Interviewer: The target is a YwqK family antitoxin from Bacteroidota, possibly a single domain of it: MKRALFLVSFLIIVSPSSWAQIKLLNNGIAEDLTYYENGNIMEKGYFKNGSKAGKWVEYYENQQRKSVKYYNENGEPIGKWTTWYENGQKWNSVSYENGKVEGAWTYWYKNGNKWHQLSYNNGQLQGDWAYWRKSGEKAGRGIYKVDTTKG

The starting design is a 92-residue minibinder: MKKDYDIDFTVLTRENFPEKFKKFKDFNYLLIVEISLDSIKRLKFSTNLDGNSFRLIEVSSDKKKIRYVLAFKSQLDLHDAITEIFKFLDEN

The two are predicted to dock like this:
Amino acid sequence: MKRALFLVSFLIIVSPSSWAQIKLLNNGIAEDLTYYENGNIMEKGYFKNGSKAGKWVEYYENQQRKSVKYYNENGEPIGKWTTWYENGQKWNSVSYENGKVEGAWTYWYKNGNKWHQLSYNNGQLQGDWAYWRKSGEKAGRGIYKVDTTKG
Amino acid sequence: MKKDYDIDFTVLTRENFPEKFKKFKDFNYLLIVEISLDSIKRLKFSTNLDGNSFRLIEVSSDKKKIRYVLAFKSQLDLHDAITEIFKFLDEN
């Protein structure tokens, strides 16, 4: 007696303040969709083994993207994470390698011009920094000093 | 004409704290900020550095710059303090 059947299961979870839909996929991955009370998508992503995995997207109520984040199968941050203002302009962006911040963490003004940038190496605040005025003029730059011996 | 700020940041982990600051055992990071500001801005800047996630532990000056030493438990709090410094510069 053999029943080798893939069942598409879908579970609709309705709460007083939000809506969520969890869809089981054949490879042990669950898709998660969360909704605003008005029915617009708030968040879309995937779980593997109970941890966030793959690409996660958040939206503002006006349906502009709020963030895009990536996770490995252990739920650790990977790749480039981007967050936006409600007007669709970037707010900040940062990259993760092996769960640690690597390279520049960049911030922007709402007008799309750069605001400031802080550098990391292997999860440590290290390297260059830069600061711009809202007009787009660079107003400061330097390198983090790690030695406090002053003459 | 707009000018560049004359700012220096120094970031220290606990093993590199100057001897006079090693008594601050609950903190893991120092941010040393040296910046040129006029007297009114210096006063506003000092009061703007009051926060829950860090402690201002020294203020000193010479003829060109004022020096602030901030202590933090986490590197992210230090990162956020630098962001607040740039926010202050935008507003003043």
């Amino acid at each position: 007696m053999k029943r080798a059947l893939f069942l598409v299961s879908f579970l609709i979870i309705v709460s007083p303040s939000s809506w969520a839909q969890i869809k089981l996929l054949n490879n042990g991955i669950a898709e998660d969709l969360t909704y605003y009370e008005n029915g617009n998508i708030m968040e879309k992503g995937y779980f593997k083994n109970g941890s966030k995995a793959g690409k996660w997207v958040e939206y503002y109520e006006n349906q502009q993207r709020k963030s895009v984040k990536y996770y490995n199968e252990n739920g650790e941050p990977i790749g480039k994470w981007t967050t936006w203002y409600e007007n669709g302009q970037k707010w900040n962006s940062v990259s993760y390698e092996n769960g640690k911040v690597e390279g520049a963490w960049t911030y922007w003004y709402k007008n799309g011009n750069k605001w400031h940038q802080l550098s990391y190496n292997n999860g440590q605040l290290q390297g260059d920094w830069a600061y711009w005025r809202k007009s787009g003029e660079k107003a400061g730059r330097g390198i983090y000093k790690v030695d406090t011996t002053k003459g | 004409m707009k000018k560049d700020y004359d700012i220096d940041f120094t970031v220290l982990t606990r093993e590199n704290f100057p001897e006079k600051f090693k008594k601050f055992k609950d903190f893991n990071y120092l941010l040393i900020v040296e910046i040129s500001l006029d007297s009114i801005k210096r006063l506003k800047f000092s009061t703007n550095l009051d926060g829950n996630s860090f402690r201002l532990i020294e203020v000193s000056s010479d003829k060109k710059k004022i020096r602030y030493v901030l202590a933090f438990k986490s590197q992210l709090d230090l990162h956020d303090a630098i962001t607040e410094i740039f926010k202050f510069l935008d507003e003043n």

Where do they meet?

Designer: On the target's aromatic-rich strands and neighbouring loops. The binder's second helix lies across those strands, its first strand pairs with the target's backbone around K145, and its N-terminal loop sits near target R133 and A139. Every structure and effect here comes from a prediction model, with no binding measured.

Interviewer: Each mutant is compared with the incumbent, the best design so far. What does H79->F do?

Designer: Predicted affinity falls sharply. On the binder's second helix, H79 nestles among target W105, Y107, L118 and Y120, hydrogen bonding to the tyrosines. The mutant cannot be placed reliably. Phenylalanine keeps a flat ring but lacks histidine's nitrogens, so this pocket probably needs polar atoms as well.

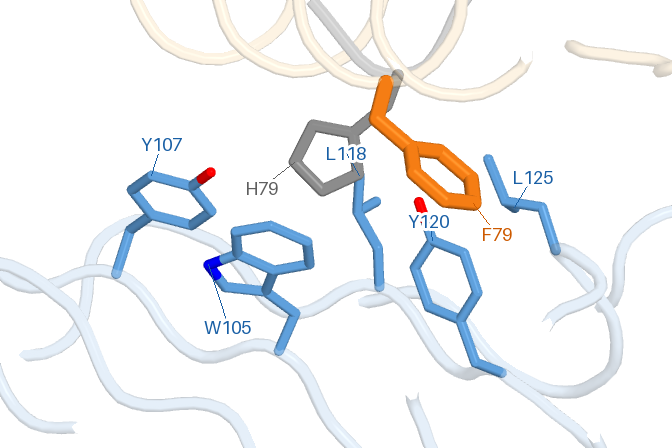
H79->F overlaid on the earlier pose near target W105, Y107, L118 and Y120, with the old side chain gray, the new orange and the target blue. Dashes in these pictures mark polar contacts in a single prediction; only those that persist from model to model count as bonds in the text.

Interviewer: And T83->N, one turn along?

Designer: It is predicted to weaken binding greatly. Binder T83 rests against target W115 and H116 and hydrogen bonds to H116; with asparagine, no dependable arrangement emerges. The amide is still polar, but its reach and shape may not fit.

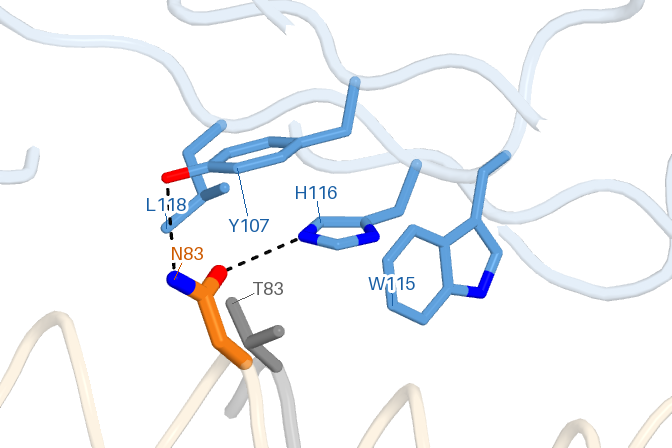
T83->N beside target Y107, W115, H116 and L118.

Interviewer: What about T13->R?

Designer: That is expected to enhance affinity, and it becomes the incumbent. T13, on the binder's first strand, has no consistent contact, while arginine reaches far enough to graze target Q124 and D147. Binder V11 gains a backbone hydrogen bond with target D147 but loses contact with Y144, and binder L76 meets target W105. Attraction to the acidic D147 may help, though such light contact leaves the cause uncertain.

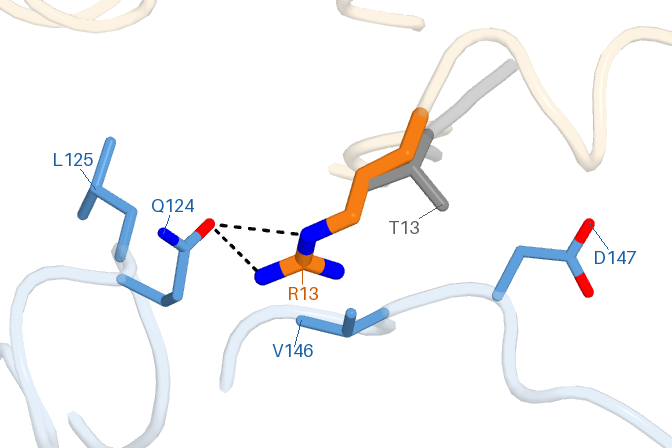
T13->R near target Q124, L125, V146 and D147.

Interviewer: With R13 in place, how does L78->A fare?

Designer: Predicted affinity drops. Either side chain at this helix position only brushes target L125. However, binder Q75 loses its side-chain contact with L125 and its hydrogen bond to the target's G123 backbone, gaining one to Q124. Leucine may help position its neighbours.

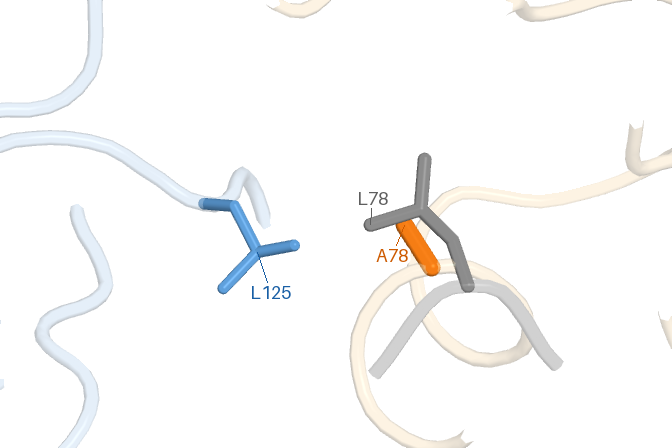
L78->A beside target L125.

Interviewer: What happens with F86->L?

Designer: It is expected to reduce affinity substantially. The binder's helix sets F86 against target H116, W129 and Y131. Leucine keeps H116 and Y131 but misses W129, suggesting that the broad ring is needed to span this patch.

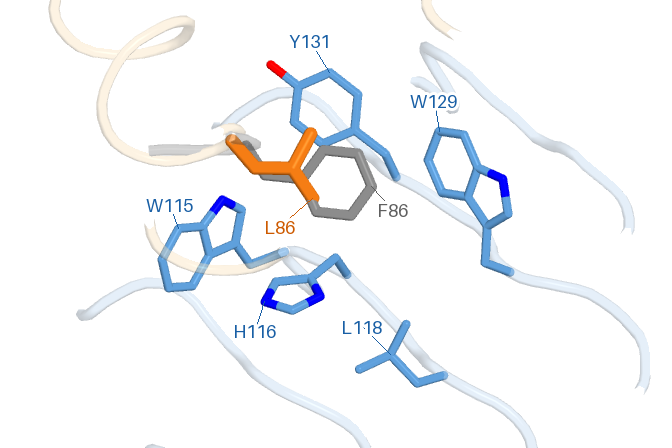
F86->L among target W115, H116, L118, W129 and Y131.

Interviewer: And L89->F?

Designer: This replacement is predicted to weaken binding. Near the end of the binder's helix, both leucine and phenylalanine touch target Y131. The ring finds no new partner, and binder L76 loses target W105, so the extra bulk may shift the helix.

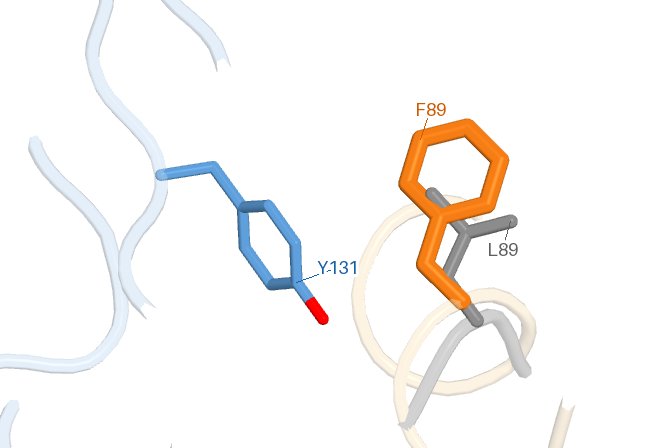
L89->F next to target Y131.

Interviewer: What about a smaller residue, L89->V?

Designer: Predicted affinity falls steeply. Valine still meets target Y131, but binder K2 and K3 lose their contacts with target R133. Being shorter and less suited to helices, valine may seat this end poorly.

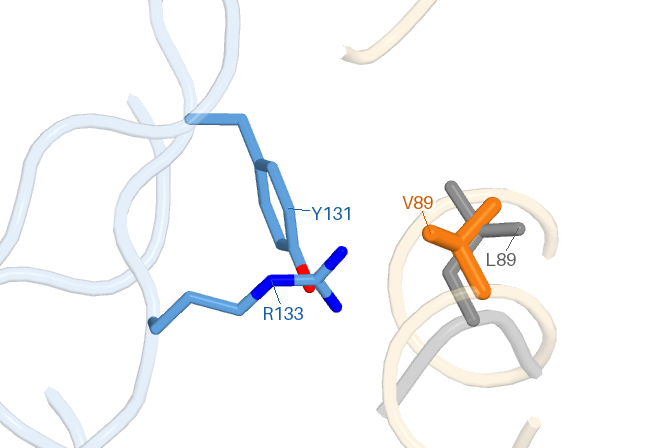
L89->V near target Y131 and R133.

Interviewer: On the first strand, what does F9->L do?

Designer: It is predicted to weaken binding markedly. Binder F9 touches target W129 and Y144 and pairs its backbone with K145. Leucine retains only Y144, and binder V11 also loses its backbone bond to K145. The ring probably holds the strand in position for pairing.

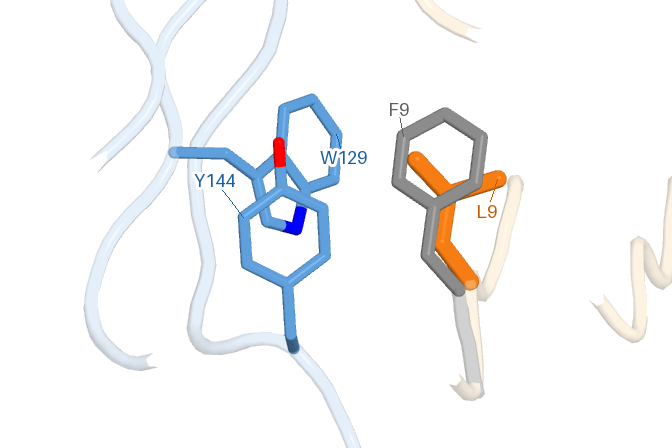
F9->L beside target W129 and Y144.

Interviewer: How about T83->V?

Designer: Predicted affinity plunges, and the binder's placement becomes uncertain. Valine resembles threonine in shape but lacks the hydroxyl that bonds to target H116. Taken with the asparagine mutant, this suggests that both compact shape and hydrogen bonding matter here.

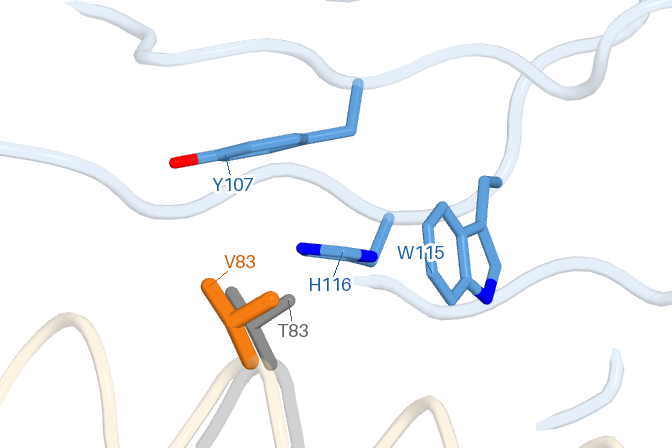
T83->V near target Y107, W115 and H116.

Interviewer: And D4->E, in the binder's N-terminal loop?

Designer: Predicted affinity rises, so E4 joins R13 in the incumbent. Aspartate touches target A139. Glutamate keeps that contact, adds K138 and forms a salt bridge with R141. Its extra methylene plausibly brings the negative charge within reach of this basic patch.

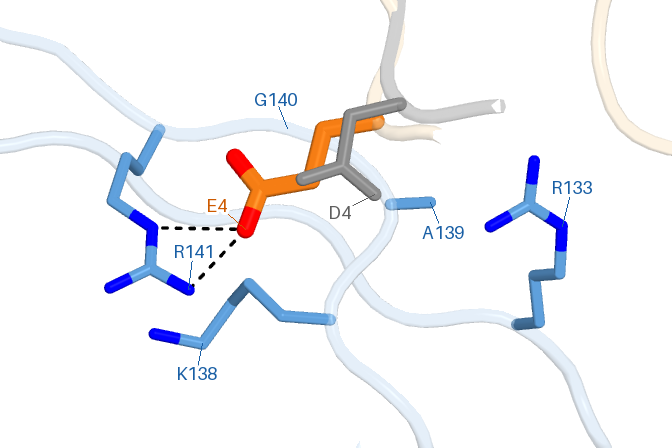
D4->E among target R133, K138, A139, G140 and R141.

Interviewer: What does K3->W do next door?

Designer: It is expected to reduce affinity. Binder K3 hydrogen bonds through its backbone to target R133, whereas tryptophan lies along target K138 through R141. Binder E4 loses its contacts there and forms a salt bridge with R133 instead. The ring seems to displace a better-suited neighbour.

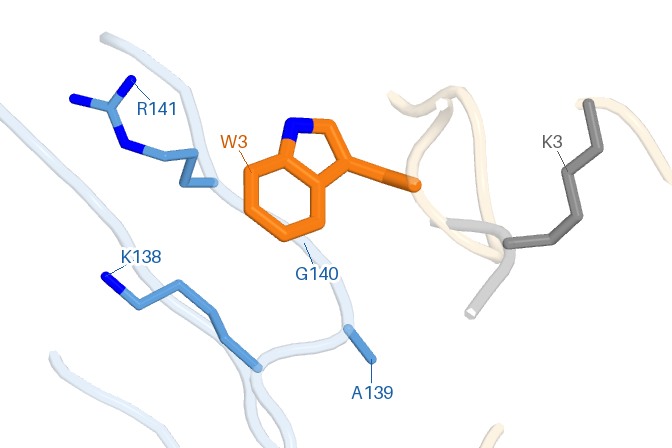
K3->W with the old binder overlaid on the new pose, beside target K138, A139, G140 and R141.

Interviewer: And Q75->G?

Designer: That is predicted to weaken binding severely. From the binder's helix, Q75 lies against target Q124 and L125 and hydrogen bonds to the backbone of G123 and L125. Glycine keeps none of this, presumably leaving that stretch of target unanchored, and may loosen the helix too.

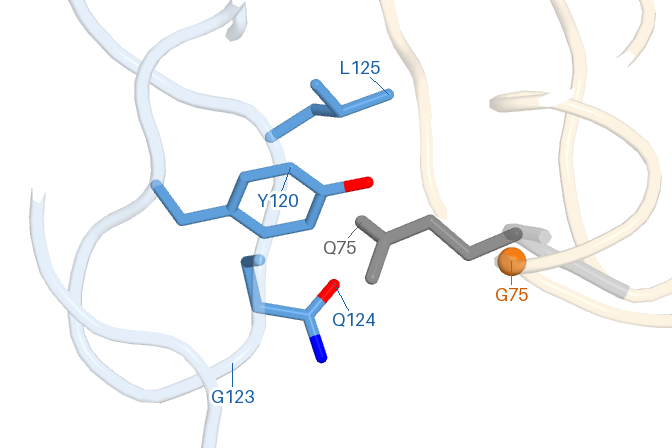
Q75->G near target Y120, G123, Q124 and L125.

Interviewer: What about V11->I?

Designer: Predicted affinity is essentially unchanged, so valine stays. On the binder's first strand, V11 touches target Y144 and pairs with the K145 backbone. Isoleucine preserves both, adding contact with L125 and a backbone bond to D147, without evident benefit.

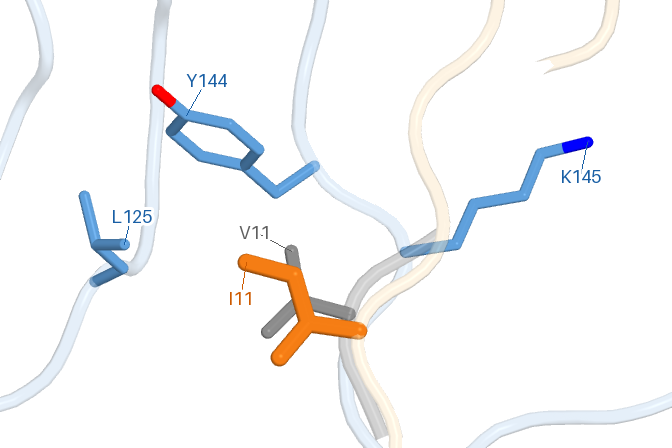
V11->I beside target L125, Y144 and K145.

Interviewer: How does K2->Y fare?

Designer: Predicted affinity holds about level, and lysine is kept. Binder K2 only skims target E137, and tyrosine skims E137 and R133. This loop position seems too peripheral for the replacement to matter.

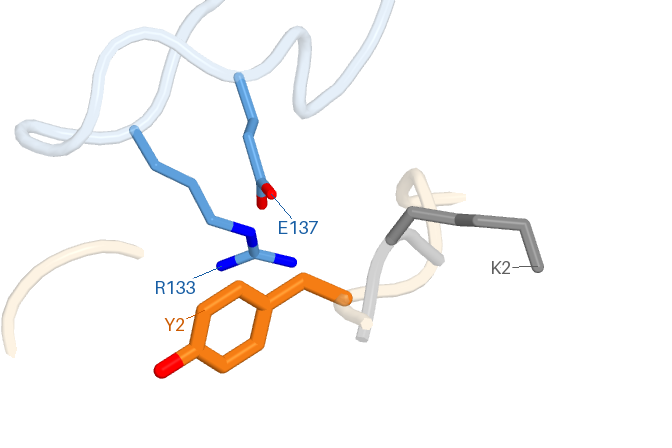
K2->Y near target R133 and E137.

Interviewer: And V11->L?

Designer: Predicted affinity declines. Leucine keeps target Y144 and the K145 pairing and, like isoleucine, reaches L125, so the contacts hardly explain the loss. Valine and isoleucine both branch next to the backbone, which favors strands, and that may be what leucine lacks.

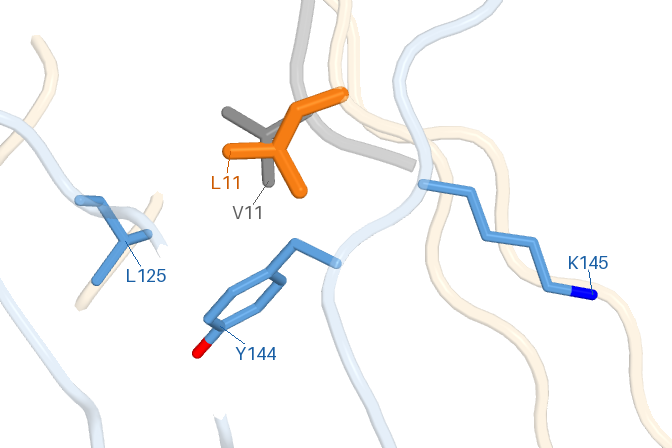
V11->L beside target L125, Y144 and K145.

Interviewer: What happens with I7->D?

Designer: It is expected to reduce affinity drastically. I7, on the binder's first strand, rests on target W129, and the mutant has no trustworthy placement. Burying a carboxylate against that ring is probably costly, and aspartate is also a poor strand former.

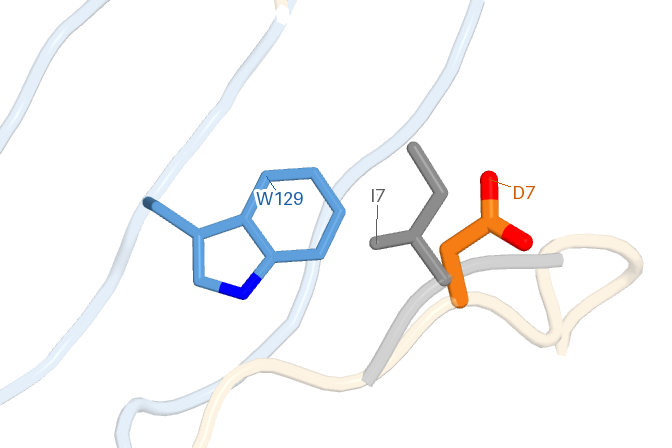
I7->D next to target W129.

Interviewer: What does L89->V do now that E4 is present?

Designer: Predicted affinity again falls sharply. Valine still touches target Y131, but binder F86 loses a backbone hydrogen bond to that tyrosine, and binder E4 loses target K138. The losses differ from before, yet still fit a poorly seated helix end.

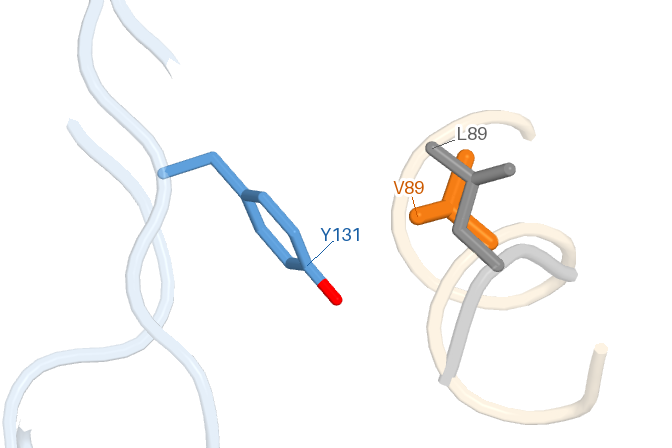
L89->V beside target Y131.

Interviewer: And R67->Y?

Designer: It is predicted to weaken binding. Neither residue at this position on the binder's fourth strand contacts the target consistently. Binder N16 and I82 even gain contacts, so the interface offers no clear explanation.

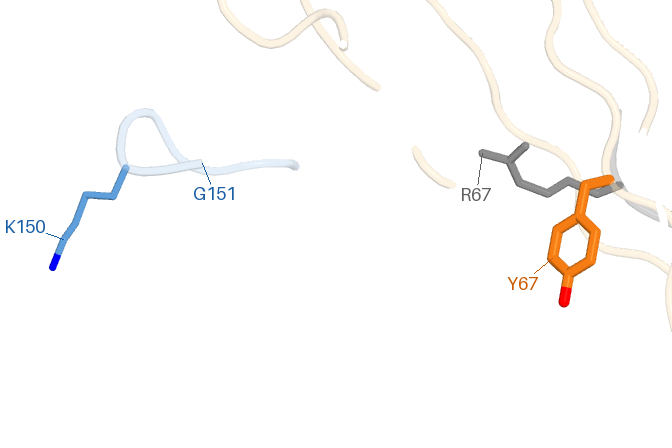
R67->Y with target K150 and G151.

Interviewer: Which design comes out best overall?

Designer: The one carrying D4->E/T13->R. Its modelled interface is confident, with binder R13 now hydrogen bonding to target Q124, and its predicted affinity is far above the start's. Its sequence is: MKKEYDIDFTVLRRENFPEKFKKFKDFNYLLIVEISLDSIKRLKFSTNLDGNSFRLIEVSSDKKKIRYVLAFKSQLDLHDAITEIFKFLDEN

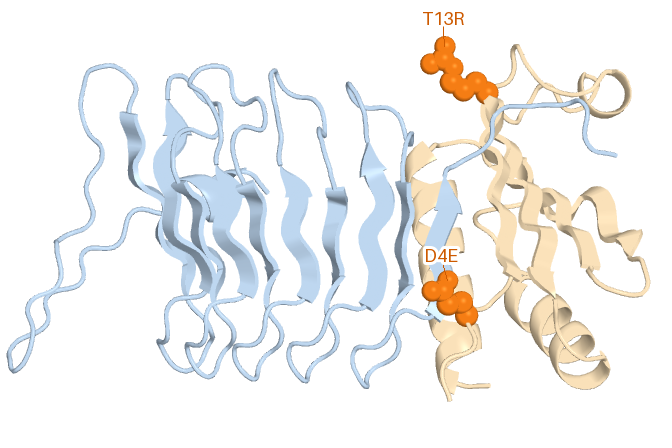
The final complex, with the target pale blue, the binder pale orange and the side chains of D4->E/T13->R as orange spheres.

Interviewer: What does this target want from a binder?

Designer: The predictions favor a helix combining close fit with well-placed hydrogen bonds. That means binder Q75 for the target backbone at G123 and L125, H79 for target Y107 and Y120, and T83 for target H116. Binder F86 supplies a ring against target W129 and Y131, and leucine is preferred at 78 and 89. Binder D90 hydrogen bonds to target Y109, W115 and Y131, though no mutant tests it.

On the pairing strand, they favor hydrophobic I7 and aromatic F9 against target W129, with valine or isoleucine at binder position 11. At the edges, long charged side chains are favored: binder E4 toward target R141, and binder R13 toward target Q124 and D147.

They argue against stripping polar groups from the helix anchors, shrinking the phenylalanines, putting an acid against target W129, or crowding binder E4 with a bulky neighbour. Extra contacts alone do not reliably raise predicted affinity.